Researcher: The target is N-acylneuraminate-9-phosphatase from Obtectomera.

Target sequence: MWHREDYLLGLITNGPSRAQWQKVDRLGLRKYFDCVLVSGDFPWEKPDQNIFLEACKILNVEPRMCIMVGDKLETDIKGGKEAELGGTVWIPFQKDMESSDLPDFTIDKVTELPEVLPNSPKLKRPAHTSGINC

Starting binder sequence: SDQEYMRRVAAEPLDPSLSPAFRRVLRAVRLAPAATRLGLDASVLVYARGLRRFGELFRERARRRRQ

Modeller: All the structures and binding changes here are predictions, not measurements.

Researcher: Give me a call on the binder edits Ala10Met, Arg24His, Ala32Leu and Leu45Tyr: keep, cut or indifferent?

Modeller: Cut; predicted binding worsens sharply, so the starting design stays. His24 loses arginine's salt bridge to target Asp34 and hydrogen bond to the target Tyr7 backbone. Tyr45 keeps its strand pairing with target Gly10 but extends to Ala55, Cys56 and Leu85, possibly crowding them. With simultaneous edits, the blame is uncertain.

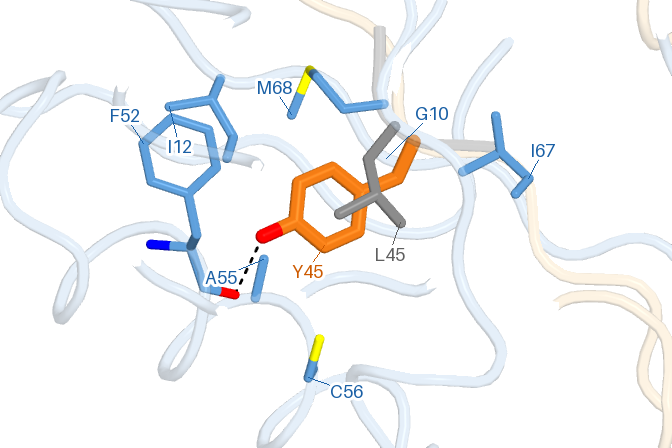
Leu45Tyr near target Gly10, Ala55, Cys56 and Met68, with the old side chain gray, the new one orange and target residues blue. The close-ups each come from a single predicted structure, whose polar contacts are dashed; the discussion ignores those that don't recur across predictions.

Researcher: Is a design with Leu26Ala, Arg30Ala, Thr36Arg and Ala48Ser expected to keep, gain or lose binding?

Modeller: It is likely to gain, and becomes the best design so far, carrying all these edits forward. Thr36 only rested against target Phe93; arginine's long, positive side chain also forms a salt bridge with Asp71, despite nearby Lys72. That plausibly outweighs Ala26's reduced contact with target Val110, Leu113 and Pro114, though no edit is isolated.

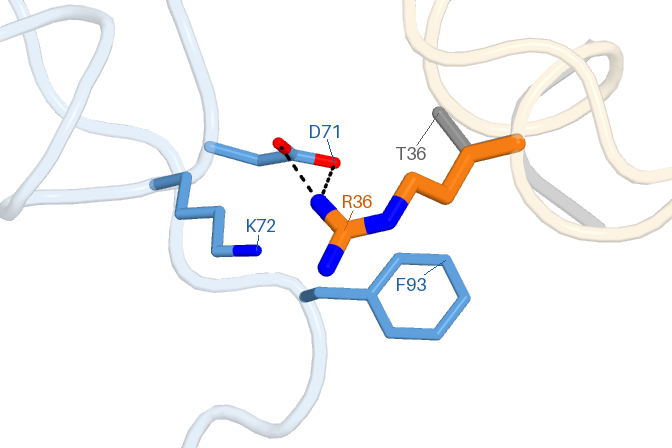
Thr36Arg beside target Asp71, Lys72 and Phe93.

Researcher: What consequence do Ala30Arg, Ser43Gly, Tyr47Phe and Ala62Leu have for binding?

Modeller: Essentially none is predicted, and they are not kept. On the binder's strand, Phe47 covers target Leu8, Val61, Met65 and Cys66 as tyrosine does, suggesting the hydroxyl is dispensable. Gly43 gives up hydrogen bonds to target Lys46 and Asp76 but preserves backbone pairing with Ile12. Leu62 adds contact with target Asp104, which could mask a cost.

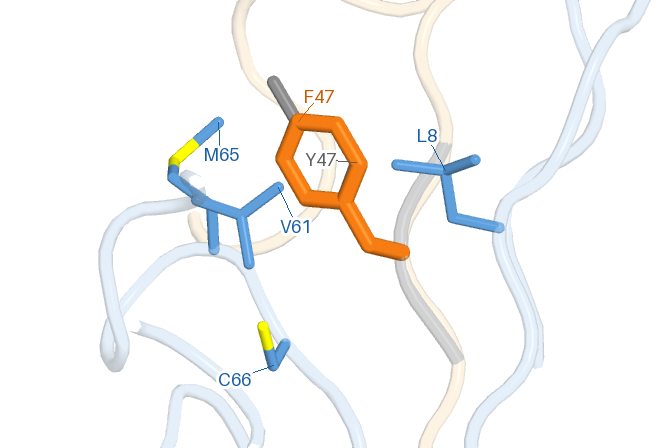
Tyr47Phe among target Leu8, Val61, Met65 and Cys66.

Researcher: Keep or cut Arg27Glu, Ser43Thr, Arg49Leu and Phe58Met?

Modeller: Cut; modelled binding falls far below the best design so far. Phe58, in the third helix, fills a broad, mostly hydrophobic patch, and methionine no longer reaches target Gly87, Val89 or Asp104. Leu49 also forfeits the salt bridge with target Asp6. Either loss could matter, whereas Thr43 retains most of serine's bonds.

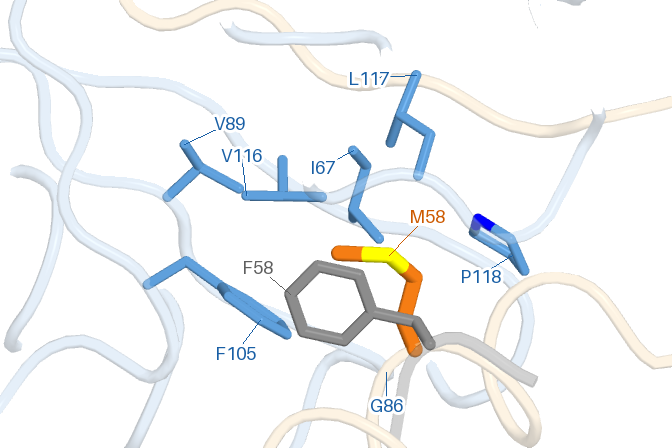
Phe58Met against target Ile67, Val89, Phe105 and Val116.

Researcher: Should Ala26Leu, Arg37Lys, Gly50Ala and Leu51Asn keep, gain or lose binding?

Modeller: They are likely to keep it about level, so the best design so far stands. Leu26 restores contact with target Val110, Leu113 and Pro114. In the loop after the strand, Ala50 loses a backbone bond to target Asp6, while Asn51 trades contact with Pro118 for a hydrogen bond to Asn119. Gains and losses may cancel.

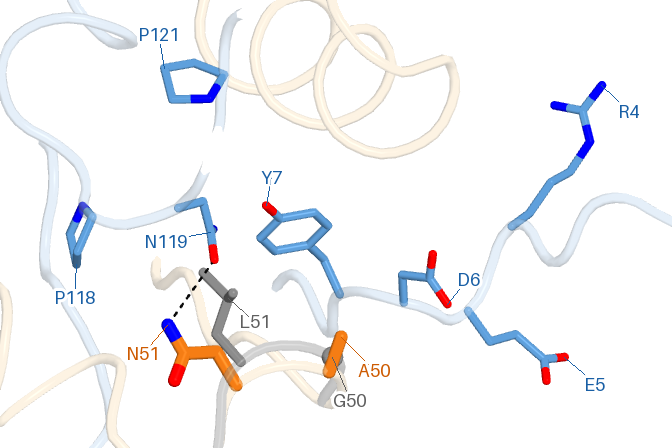
Leu51Asn and Gly50Ala near target Asp6, Pro118 and Asn119.

Researcher: How do Gln3Asn, Arg23Lys, Ala30Ile and Asp41Tyr affect binding?

Modeller: Predicted binding becomes much weaker, and they are dropped. Asp41, in the loop before the strand, forms a salt bridge with target Lys46 and a hydrogen bond to the Asn14 backbone. Neutral, bulky tyrosine loses both and leans on Lys72, so this spot may prefer a small acid. Asn3 also loses glutamine's bond to the target Arg26 backbone.

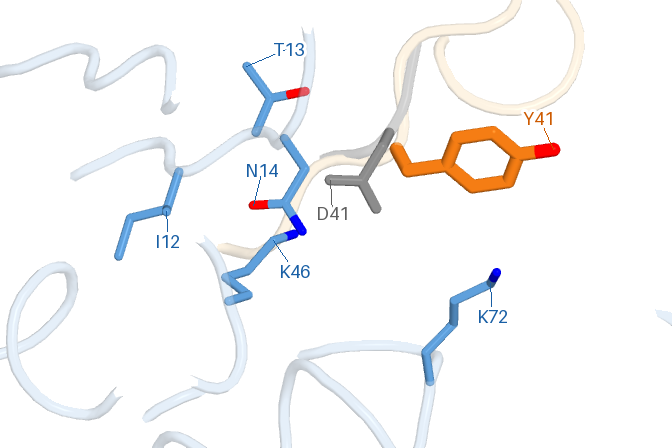
Asp41Tyr near target Thr13, Asn14, Lys46 and Lys72.

Researcher: Your call on Arg36Lys, Leu40His, Arg49Gln and Arg53Phe?

Modeller: Cut; computed binding worsens greatly. Lys36 is still positive, yet misses the salt bridge to target Asp71 while staying near Lys72. Gln49 loses the bridge to target Asp6. More polar His40 touches target Lys23 and Leu27 but lets go of Thr13 and Val24, so weaker charge pairing and packing may both contribute.

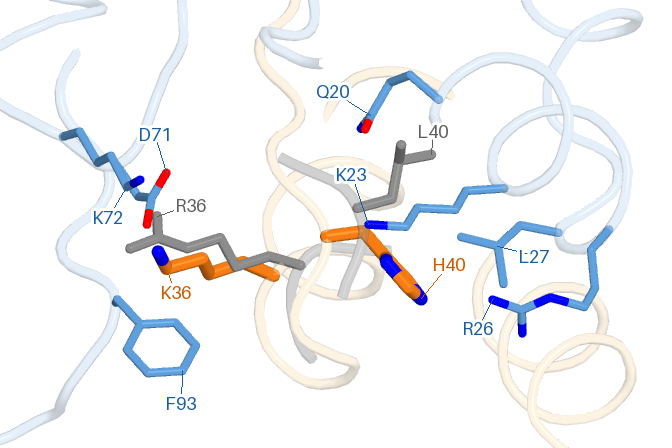
Leu40His and Arg36Lys near target Lys23, Leu27, Asp71 and Lys72.

Researcher: Would you expect Phe22Met, Arg24Gln, Ala30Arg and Arg36Gln to keep, gain or lose binding?

Modeller: They are likely to lose binding, and are set aside. In the second helix, Met22 retains target Pro114 and Leu117 but loses the ring's contacts with Tyr7, Leu113 and Asn119. The uncharged glutamines give up the salt bridges to target Asp34 and Asp71. Ala30Arg also appears in a level design, making it a less likely cause.

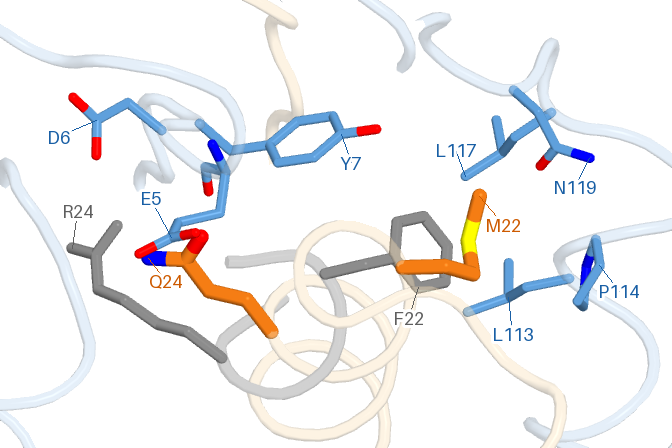
Phe22Met and Arg24Gln near target Tyr7, Leu113, Pro114 and Leu117.

Researcher: What follows from Arg24Met, Leu40Ile, Glu56Ile and Arg61Phe?

Modeller: Much weaker predicted binding; none is kept. Met24 cannot pair with target Asp34, and Phe61 exchanges hydrogen bonds to the target Glu115 and Leu117 backbones for contact with Val116. Ile40, branched closer to its backbone than leucine, loses target Thr13. The lost polar bonds are plausible causes, but remain unseparated.

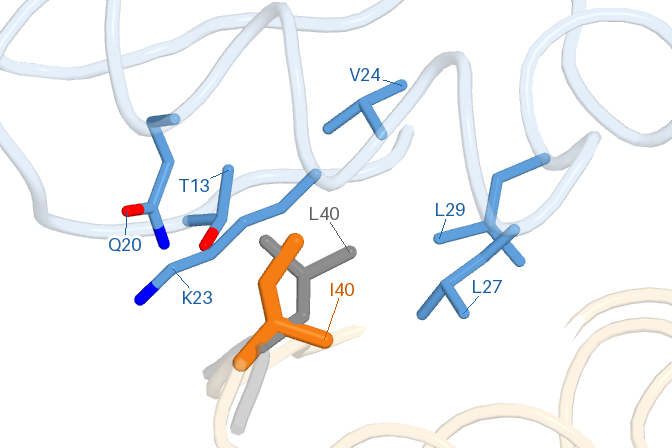
Leu40Ile among target Thr13, Lys23, Val24 and Leu27.

Researcher: Ser19Phe, Ala35Gln, Tyr47Trp and Leu51Val: keep, cut or indifferent?

Modeller: Cut; modelled binding drops steeply. Phe19 loses serine's hydrogen bond to target Glu5 and its contact with Trp2, and shorter Val51 no longer reaches Pro118. Trp47 touches the same target residues as tyrosine, so the contacts do not reveal whether its bulk hurts.

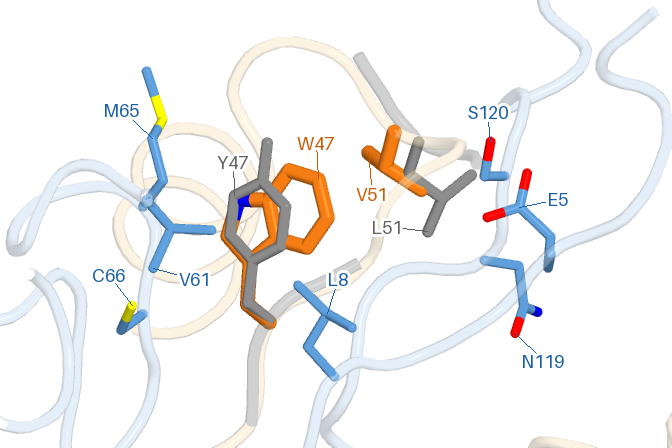
Tyr47Trp and Leu51Val near target Leu8, Val61, Met65 and Asn119.

Researcher: Is the design with Val46Ile, Arg52Lys, Glu56Met and Ala62Met likely to keep, gain or lose binding?

Modeller: It is expected to lose binding and is not kept. Ile46 preserves strand pairing with target Ile67 and adds contacts with Val69 and Leu117. However, Lys52 and Met56 lose touch with target Met65, and Met62 only grazes Phe105. These modest shifts do not clearly explain the decline.

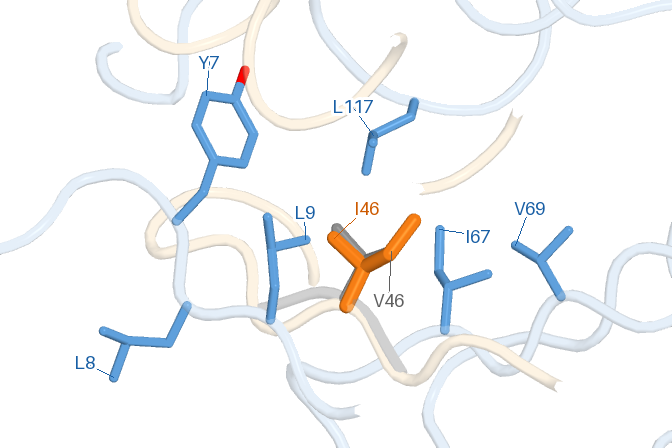
Val46Ile among target Leu9, Ile67, Val69 and Leu117.

Researcher: What do Asp2Glu, Leu18Gly, Val29Ile and Tyr47Asp do to binding?

Modeller: They weaken it greatly in the prediction and are discarded. Asp47 keeps its backbone pairing but loses target Met65 and places a charge beside hydrophobic Leu8 and Val61. Since phenylalanine appears tolerated, the ring probably matters here. Gly18 also abandons target Pro114, while Glu2 retains the salt bridge with Arg26.

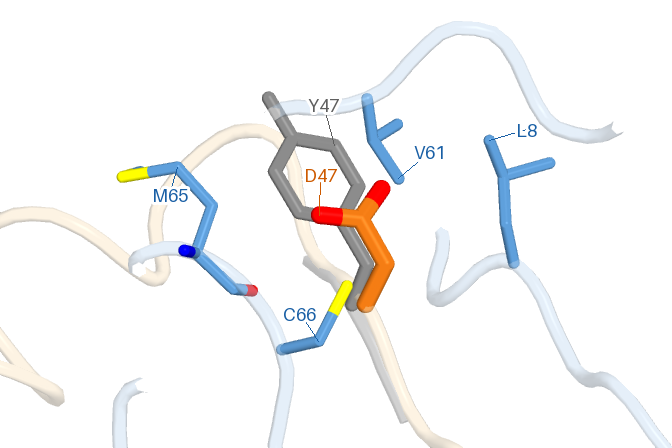
Tyr47Asp beside target Leu8, Val61, Met65 and Cys66.

Researcher: Do you keep or cut Ala35Lys, Ala42Val, Ser43Pro and Arg59Asn?

Modeller: Cut; predicted binding is far worse. Proline has no backbone NH, and Pro43 loses strand pairing with target Ile12 along with serine's side-chain bonds. Glycine keeps that pairing in a level design, so the backbone looks more important than the hydroxyl. Asn59 also loses hydrogen bonds to the target Arg64 and Gly86 backbones.

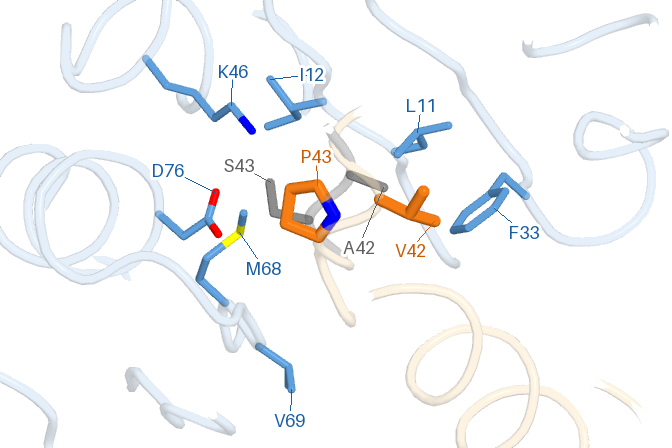
Ser43Pro and Ala42Val near target Leu11, Ile12, Lys46 and Asp76.

Researcher: Which way should binding go with Asp2Glu, Leu31Ser, Asp41Asn and Phe58Tyr?

Modeller: A large loss is likely, so the best design so far stands. Asn41 makes hydrogen bonds but no salt bridge to target Lys46. Tyr58 bonds to the target Val116 backbone yet loses Val89, Asp104, Leu117 and Pro118, suggesting its hydroxyl fits poorly. Ser31 also releases target Tyr32, and this time Glu2 misses Arg26.

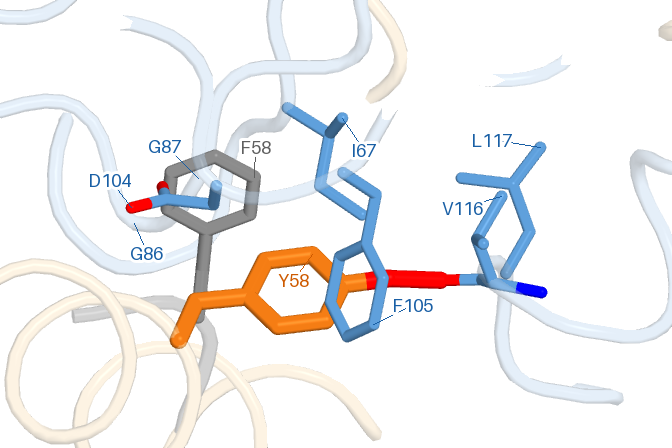
Phe58Tyr near target Ile67, Gly87, Phe105 and Val116, with the old binder laid onto the new pose.

Researcher: What is the consequence of Arg24Thr, Ala30Tyr, Arg59Glu and Arg61Phe?

Modeller: Computed binding becomes far weaker, and the edits are dropped. Short Thr24 loses the bridge to target Asp34. Glu59 and Phe61 cannot replace the hydrogen bonds that the arginines donate to the target backbone at Arg64, Gly86, Glu115 and Leu117. Phe61 merely keeps contact with Phe105, so little seems to compensate.

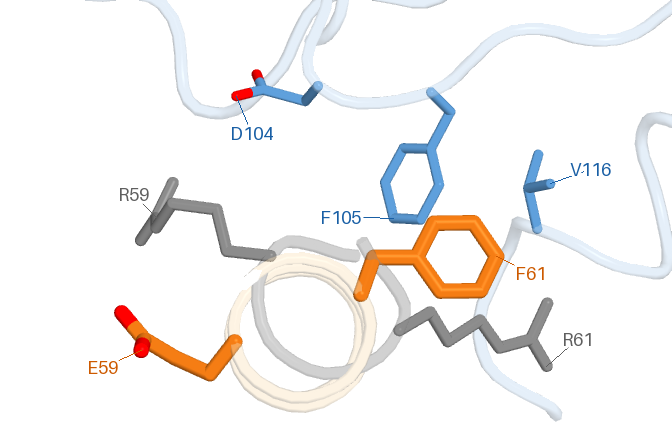
Arg61Phe and Arg59Glu near target Asp104, Phe105 and Val116, with the old binder laid onto the new pose.

Researcher: Give me a call on Pro33Asp, Gly50Ser, Leu51Asn and Arg61Leu.

Modeller: Keep; predicted binding improves, making this the best design so far. Ser50 retains glycine's backbone bond to target Asp6 and adds another through its hydroxyl. Leu61 gives up arginine's hydrogen bonds but sits against hydrophobic target Phe105 and Val116. Asp33 contacts target Val110, while Asn51 loosens from Pro118. No single edit can be credited. Binder Arg24 also loses its bond to the target Tyr7 backbone, so that bond seems dispensable.

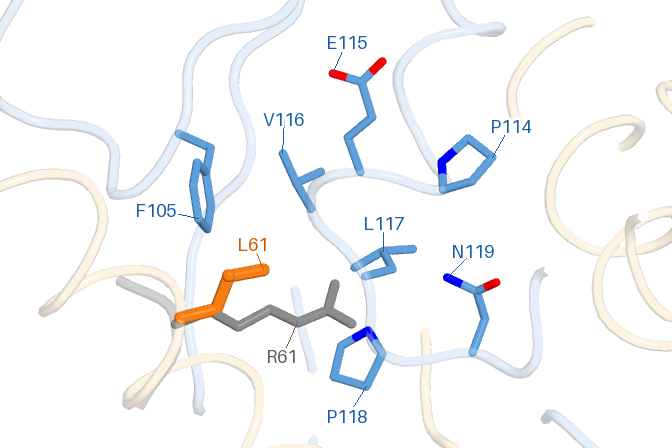
Arg61Leu beside target Phe105, Glu115, Val116 and Leu117.

Researcher: Are Ala35Glu, Leu40Gly, Leu57Ala and Phe58Leu expected to keep, gain or lose binding?

Modeller: They are likely to lose a great deal and are not kept. Gly40 has no side chain to rest on target Gln20, Lys23 and Leu27, and Leu58 holds only Gly87 and Phe105 of the ring's broad patch. Glu35's new salt bridge with target Lys23 apparently cannot make up for that lost packing.

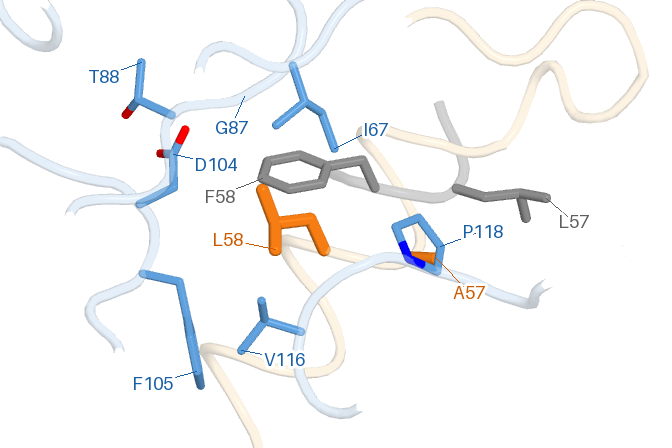
Phe58Leu and Leu57Ala near target Ile67, Gly87, Phe105 and Pro118.

Researcher: Which design is best overall?

Modeller: The one combining Leu26Ala, Arg30Ala, Pro33Asp, Thr36Arg, Ala48Ser, Gly50Ser, Leu51Asn and Arg61Leu. It is predicted to bind far better than the start, with a confidently modelled interface.

Final binder sequence: SDQEYMRRVAAEPLDPSLSPAFRRVARAVALADAARRLGLDASVLVYSRSNRRFGELFRELARRRRQ

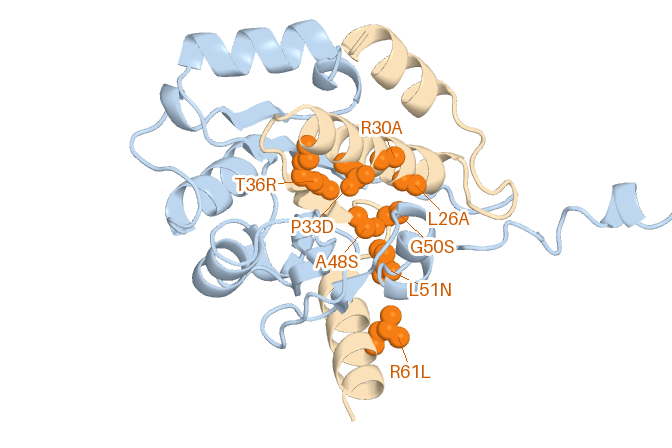
The whole final complex, with the target pale blue, the binder pale orange and side chains that differ from the start as orange spheres.

Researcher: What does this target want from a binder?

Modeller: The predictions favor a binder strand, residues 43 to 48, paired with the target's own strands and flanked by hydrophobic contacts. These include Phe58 against target Ile67, Val89 and Phe105, Phe22 against Tyr7 and Pro114, Leu40 against Lys23 and Leu27, and tyrosine or phenylalanine at 47 against Leu8 and Val61.

Around that core, they favor binder Arg36 opposite target Asp71, Asp41 between the target's Lys46 and Lys72, and Arg49 and Ser50 at target Asp6. Binder Arg59 supplies bonds to the target backbone, and Leu61 suits the nonpolar surface at target Val116. Every design replacing binder Arg24 fares worse, although it makes no steady contact in the final model.

They disfavor proline in the strand, a charge at binder position 47, removing those salt bridges, and replacing Leu40 or Phe58, even with similar residues. Because the edits come in groups, each preference is an inference.